The target was the protein ApaG from Deinococcus, or possibly one domain of it: MVRSMSVIVQVTPEFRPDASRTGLYVFSYHIRLENLLPVRIQLMARHWVIEEAQGETTVVEGEGVIGLQPVIESGASFEYSSWVQVKRLPAFMRGHYLCLNAEHEPFQVNIPMFTLRLPGEVLN

The starting binder was a nanobody (VHH) of 116 residues: QVQLQESGGGLVQAGGSLRLSCVASGRIDSNTLMVWFRQAPGKERKFVAAILGSGADYAESVKGRFTISRDNAKNTVHLQMNSLKPEDTAVYYCHSTDISDMKDYWGKGTQVTVSS

The site lay mainly on the target's β-strands. It combined the nonpolar M44, A45, L98, P106 and F107 with the histidines H47, H96 and H104 and the acidic E61 and E63, while a loop contributed Q69. Residues are numbered sequentially along each chain, without an antibody numbering scheme. All structures and outcomes below were predicted rather than measured, and real binding may differ.

At each step, mutations were introduced into the template, meaning the best design up to that point, and the variant was compared with it.

## Step 1: L33I

The predicted effect of L33I, in CDR1, was strongly negative. Binder L33 had rested against target L98, whereas the variant could not be placed on the target with confidence. Isoleucine is as large as leucine but branches nearer the backbone, which suggests that shape mattered here as well as hydrophobicity.

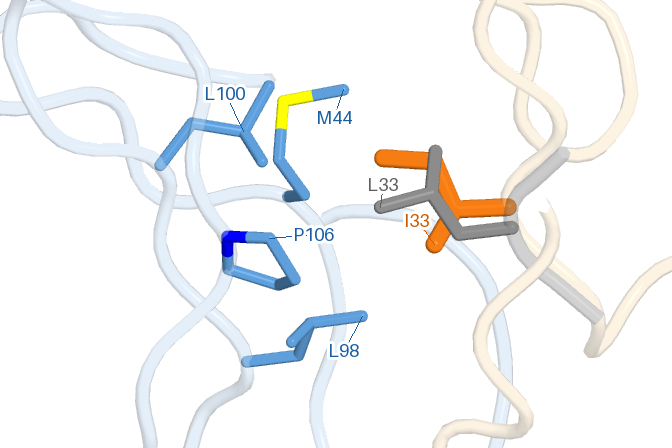
L33I near target M44, L98, L100 and P106, with the old side chain in gray, the new one in orange and target residues in blue. These views use one predicted model apiece and draw its polar contacts as dashes; the text goes by what most predictions agree on, which may be fewer bonds.

## Step 2: L33S and S100P

With L33S in CDR1 and S100P in CDR3, predicted binding was much weaker. No reliable complex emerged. Serine would offer target L98 little nonpolar surface, and proline would restrict the loop while removing the hydroxyl of binder S100, which had been hydrogen-bonded to target E61. Either mutation could have been responsible.

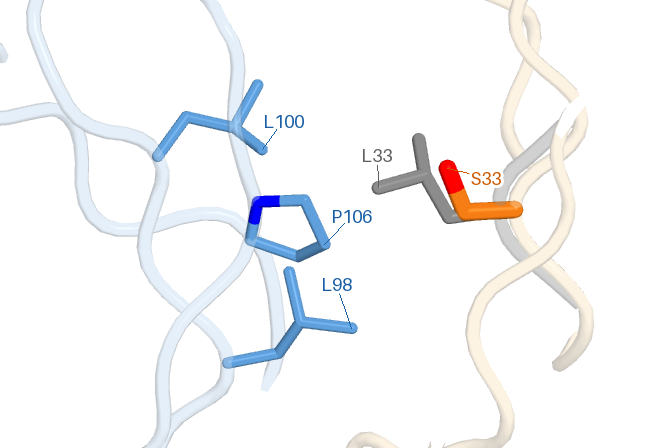
L33S, superimposed on the template's pose, beside target L98, L100 and P106.

## Step 3: N31G, L52W and D57E

The calculation strongly disfavored N31G in CDR1 combined with L52W and D57E in CDR2. In the template, N31 and D57 formed hydrogen bonds to target E61 and H104, respectively, and L52 lay against target M44 and E63. The variant's position was uncertain, so crowding by tryptophan and loss of the asparagine amide remained only possible causes.

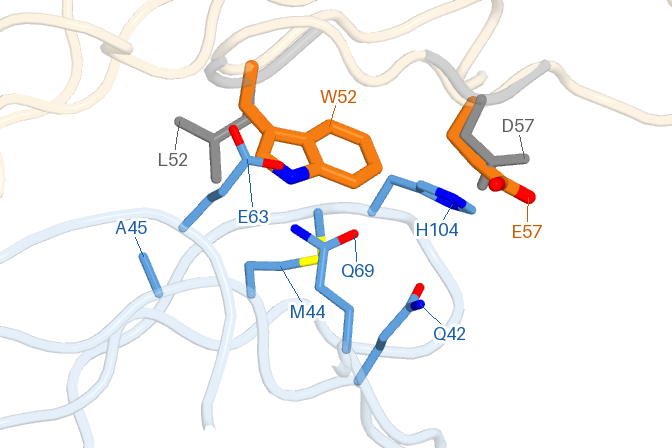
L52W and D57E overlaid on the template's pose, near target M44, E63, Q69 and H104.

## Step 4: L52F and H95P

L52F in CDR2, paired with H95P in CDR3, was computed to be highly unfavorable. Binder L52 had contacted target M44 and E63, and binder H95 had contacted target P106, but the variant had no dependable binding mode. An aromatic ring may have fitted poorly at position 52, or proline may have distorted the base of CDR3.

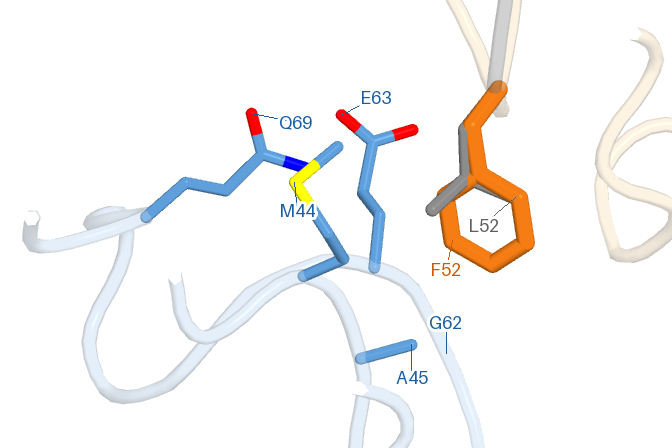
L52F placed on the template's pose, with target M44, A45, G62, E63 and Q69.

## Step 5: D57T, T97V and S100R

Predicted binding was essentially unchanged by D57T in CDR2 with T97V and S100R in CDR3, and the template was retained. Binder position 57 lost its hydrogen bond to target H104, and V97 kept the contact with target P106 but not L98. R100 lay against target H47 and E61 in place of serine's hydrogen bond to E61, while binder I99 gained contacts with target G62 and L98. Gains and losses may have cancelled.

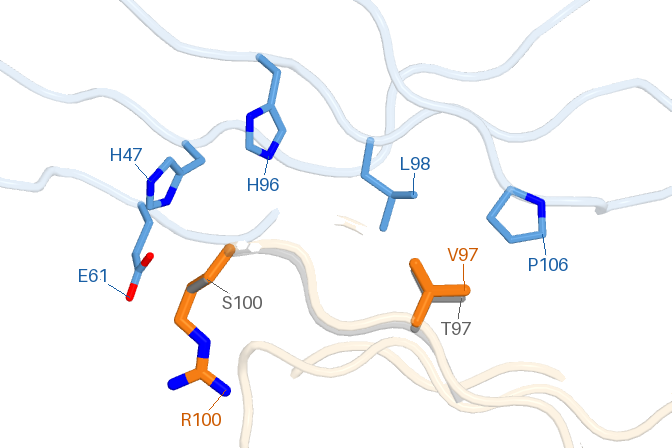
S100R and T97V with target H47, E61, H96, L98 and P106.

## Step 6: L33A and S100N

Together, L33A and S100N had a large negative predicted effect. The complex could not be modelled confidently. Asparagine could in principle still bond to target E61, whereas alanine would probably fall short of target L98. Every variant lacking binder L33 had fared badly, although only step 1 isolated that position.

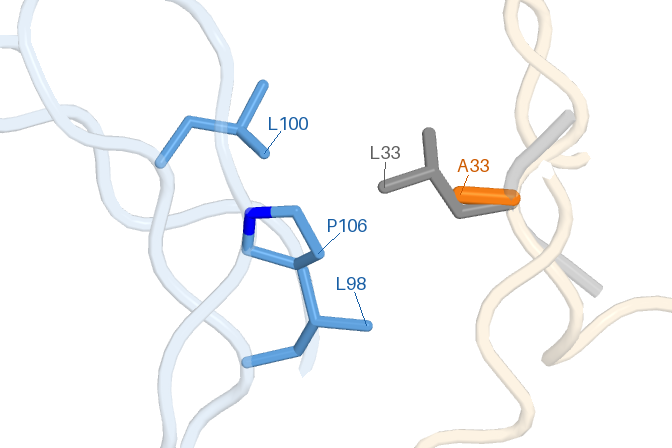
L33A superimposed on the template's pose, next to target L98, L100 and P106.

## Step 7: D57T

On its own, D57T was favored by the calculation, and this variant became the template. The hydrogen bond to target H104 disappeared and threonine found no lasting partner, but binder L33 gained a contact with target P106. Removing a negative charge facing an acidic site may have helped, although the contacts did not establish a cause. The other two mutations of step 5 had apparently offset this benefit.

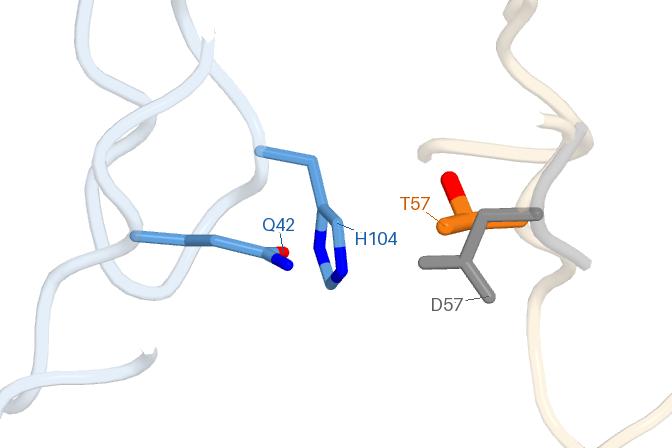
D57T shown with target Q42 and H104.

## Step 8: G55R, T57Y and T97V

The combination of G55R and T57Y in CDR2 with T97V was computed to be neutral and was not carried forward. Binder G55 had only grazed target E63, whereas R55 formed hydrogen bonds to target Q69 and the backbone of G67. Binder Y57 lay on target M44 and also bonded to Q69, and V97 firmed up threonine's marginal contacts with target L98 and P106. The richer interface thus brought no net predicted gain.

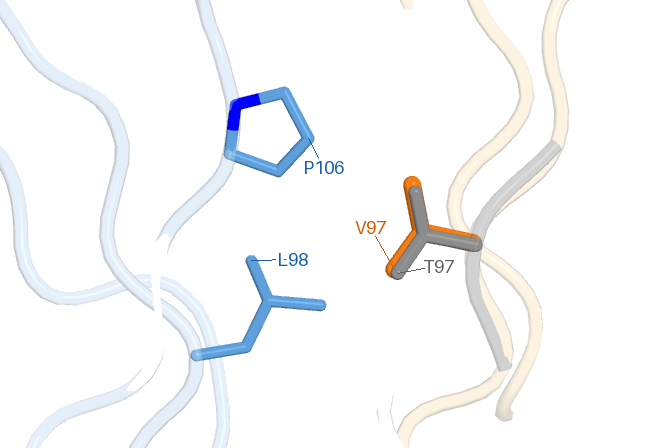
T97V beside target L98 and P106.

## Step 9: G55R and I99V

Predicted binding became far weaker when G55R was paired with I99V in CDR3. In the template, I99 lay against target A45 and made a backbone hydrogen bond to target H96. The variant adopted a different pose, in which R55 formed a salt bridge with target E14 and contacted R16, while V99 met target W83 and Q85. These contacts apparently did not make up for the original ones.

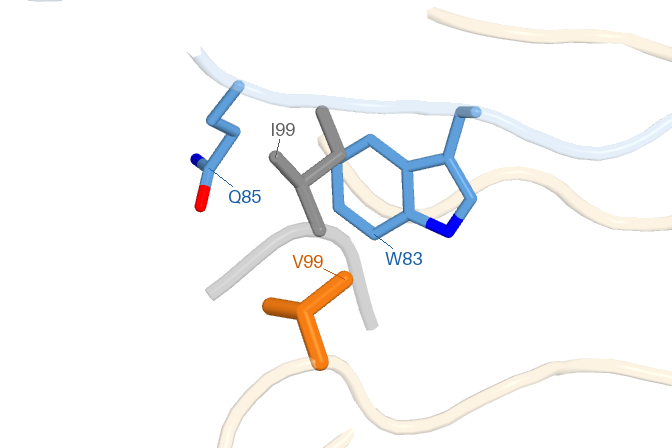
I99V near target W83 and Q85, with the old binder superimposed on the new pose.

## Step 10: G55R

G55R alone was strongly disfavored by the calculation. Arginine replaced glycine's slight contact with target E63 by resting on and hydrogen-bonding to target Q69, which did not explain the loss. Giving up glycine's backbone freedom may have carried a cost, one that the accompanying mutations of step 8 seem to have repaid.

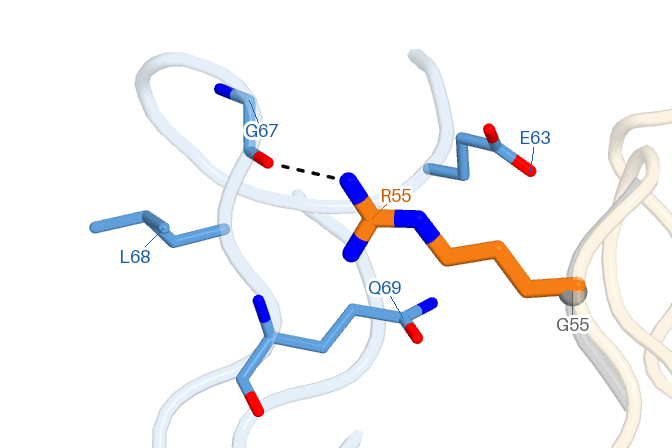
G55R among target E63, G67, L68 and Q69.

## Step 11: G55R, I99V and S100R

For G55R, I99V and S100R together, the predicted effect was strongly negative. Binder S100 had only brushed target H47, E61 and H96 in this template, and the variant gave no trustworthy pose from which to read new contacts. A second arginine therefore did not rescue the pair from step 9, despite the acidic residues of the site.

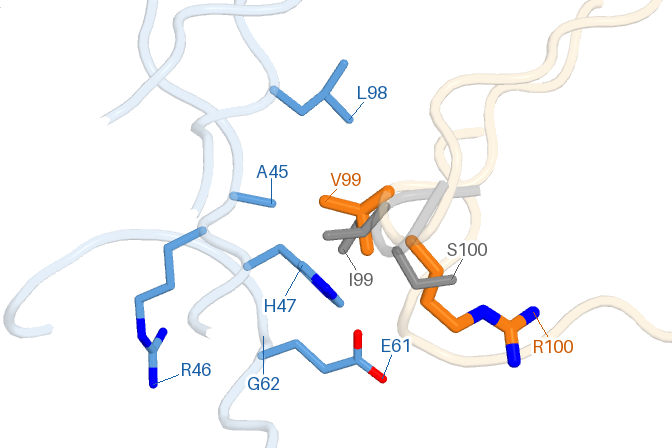
I99V and S100R with target A45, R46, H47, E61, G62 and L98.

## Step 12: H95Y

H95Y made predicted binding much weaker. Tyrosine touched target P106 as histidine had, and binder I99 gained a contact with target G62, but binder D98 now lay close to target E61. The larger ring may have shifted CDR3 enough for these two carboxylates to repel each other.

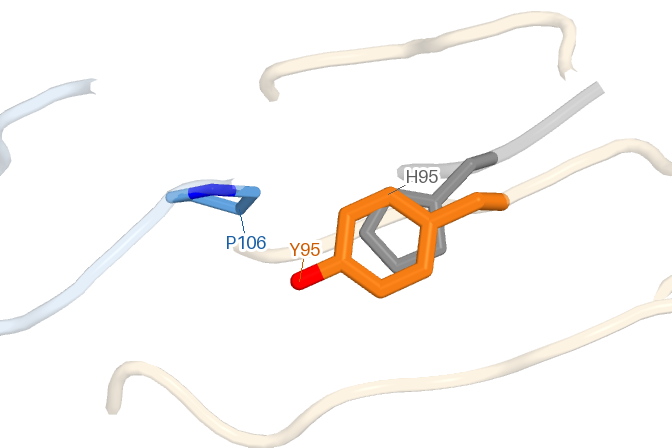
H95Y next to target P106.

## Step 13: G53Y, G55R and I99V

G53Y in CDR2, together with G55R and I99V, was computed to be favorable, and all three entered the template. Both glycines had scarcely reached target E63. Y53 now covered target G62 and E63, while R55 formed a salt bridge with E63 and both touched and hydrogen-bonded to Q69. V99 preserved isoleucine's contacts with target A45 and H96, and binder L52 lost its contact with E63.

This variant differed from that of step 9 only by G53Y, so the tyrosine was decisive in this background. Because target G62 has no side chain, it plausibly left room for a flat ring that held CDR2 in place.

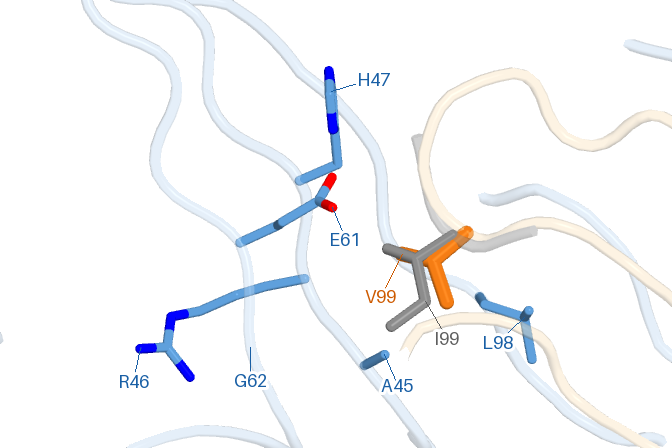
I99V among target A45, R46, H47, E61, G62 and L98.

## Step 14: T97V and D98S

Predicted binding was stronger with the CDR3 mutations T97V and D98S, and both were kept. Valine contacted target L98 and P106 as threonine had, with a methyl group in place of a hydroxyl that may have suited this nonpolar patch less well. Neither residue at binder position 98 made a persistent contact, but serine removed the charge that had approached target E61 in step 12. The two contributions were not separated.

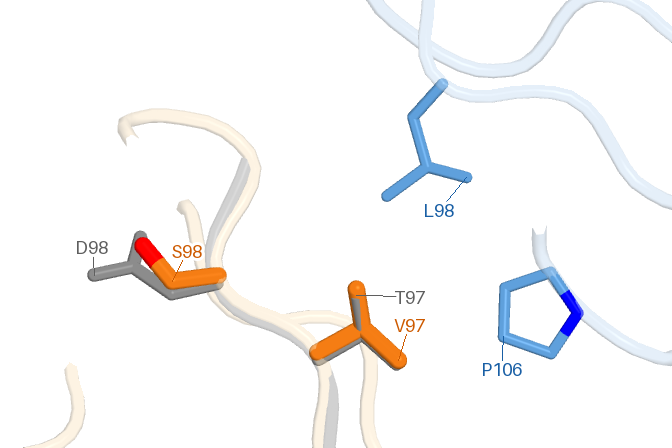
T97V and D98S with target L98 and P106.

## Step 15: R55Y

The predicted effect of R55Y was negative, so arginine stayed. Tyrosine touched target M44 and Q69 and bonded to target Q42, but it lost arginine's hydrogen bond to Q69. That bond, or a positive charge near target E63, may have been worth more than the added packing.

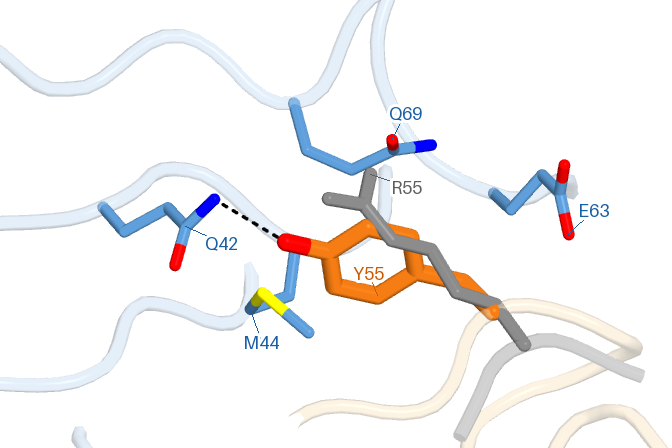
R55Y beside target Q42, M44, E63 and Q69.

## Step 16: T57Y and S100T

The calculation favored T57Y with S100T, and the pair was carried forward. Where T57 had lacked a stable partner, Y57 lay on target M44 and hydrogen-bonded to Q69, although binder R55 ceased to pack against Q69. T100 retained serine's hydrogen bond to target E61, added a backbone hydrogen bond to it and touched target H47. Each mutation combined packing with polar bonding, so either or both could have supplied the gain.

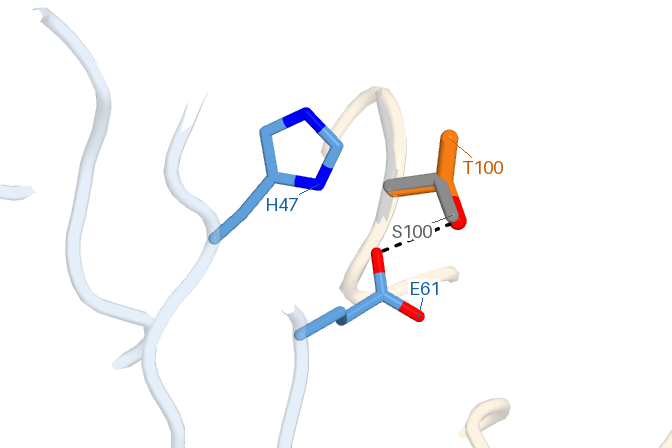
S100T near target H47 and E61.

## Step 17: R55K

R55K left predicted binding about the same and was not adopted. Lysine kept the hydrogen bond to target Q69 and lay against target E63 without arginine's salt bridge. Taken with step 15, this suggested that a long, positively charged hydrogen-bond donor was sufficient in this template.

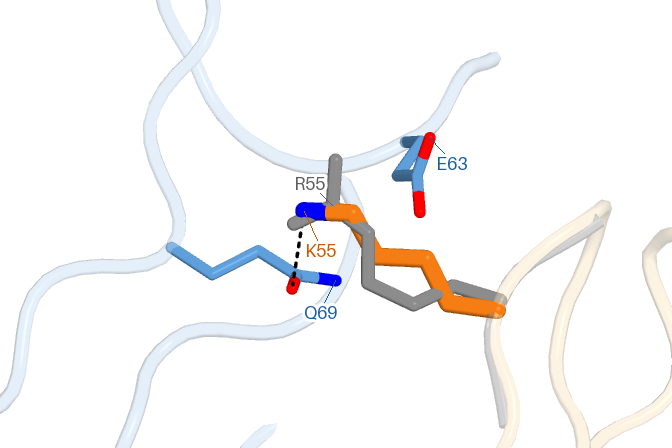
R55K with target E63 and Q69.

## Step 18: Y53F and V99M

Y53F with V99M was computed to be highly unfavorable, leaving the template unchanged. F53 retained the contacts with target G62 and E63. M99 kept those with target A45 and H96 and reached R46, H47 and L98, but lost E61, while binder V97 lost target L98. The longer methionine may have displaced its neighbor, although a role for the missing tyrosine hydroxyl could not be excluded.

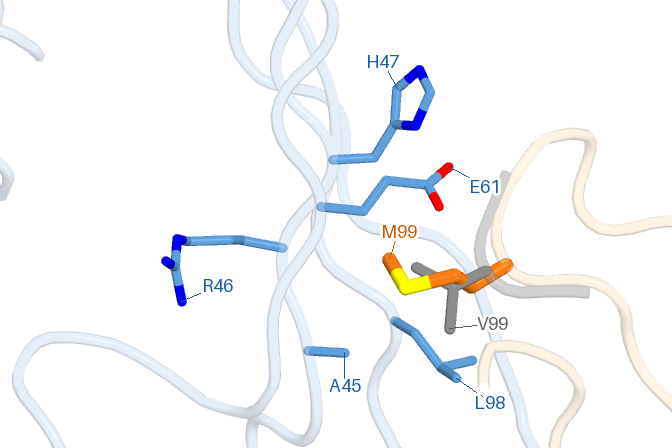
V99M among target A45, R46, H47, E61 and L98.

## The resulting design

The best design was that of step 16, which carried G53Y, G55R, D57Y (by way of threonine), T97V, D98S, I99V and S100T. Its interface was modelled with confidence, and the calculation favored it greatly over the starting nanobody.

Its sequence was: QVQLQESGGGLVQAGGSLRLSCVASGRIDSNTLMVWFRQAPGKERKFVAAILYSRAYYAESVKGRFTISRDNAKNTVHLQMNSLKPEDTAVYYCHSVSVTDMKDYWGKGTQVTVSS

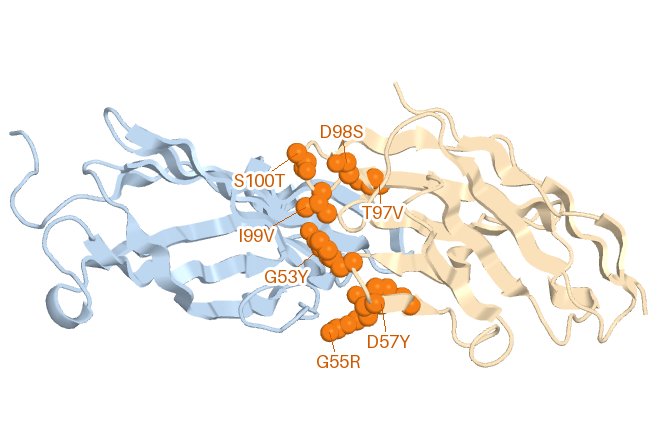
The whole final complex, with the target in pale blue, the binder in pale orange and side chains that differ from the start as orange spheres.

Overall, the predictions favored a binder that covered target L98 and P106 with closely fitting side chains: leucine at 33, histidine at 95 and valine at 97. Binder M102 extended this cover across target H96, L98, F107 and Q108, and a compact V99 sat on target A45 with a backbone hydrogen bond to H96. Target E61 was met by small, neutral hydrogen-bonding residues, binder N31 and T100. From the framework, F47 touched target H104 and R45 formed a salt bridge with target E105, although neither these two binder residues nor M102 were varied.

In CDR2, the predictions favored tyrosine at 53 over target G62 and E63, leucine at 52 and tyrosine at 57 on target M44, and arginine or lysine at 55 reaching target E63 and Q69. Arginine at 55 depended on its neighbors and was strongly disfavored when introduced alone. The calculations also argued against replacing binder L33, even with isoleucine, against tyrosine at 95 or in place of R55, and against aspartate at 57. Aspartate at 98, aromatic residues at 52, methionine at 99 and proline at 95 or 100 appeared unfavorable as well, though these were assessed only alongside other mutations.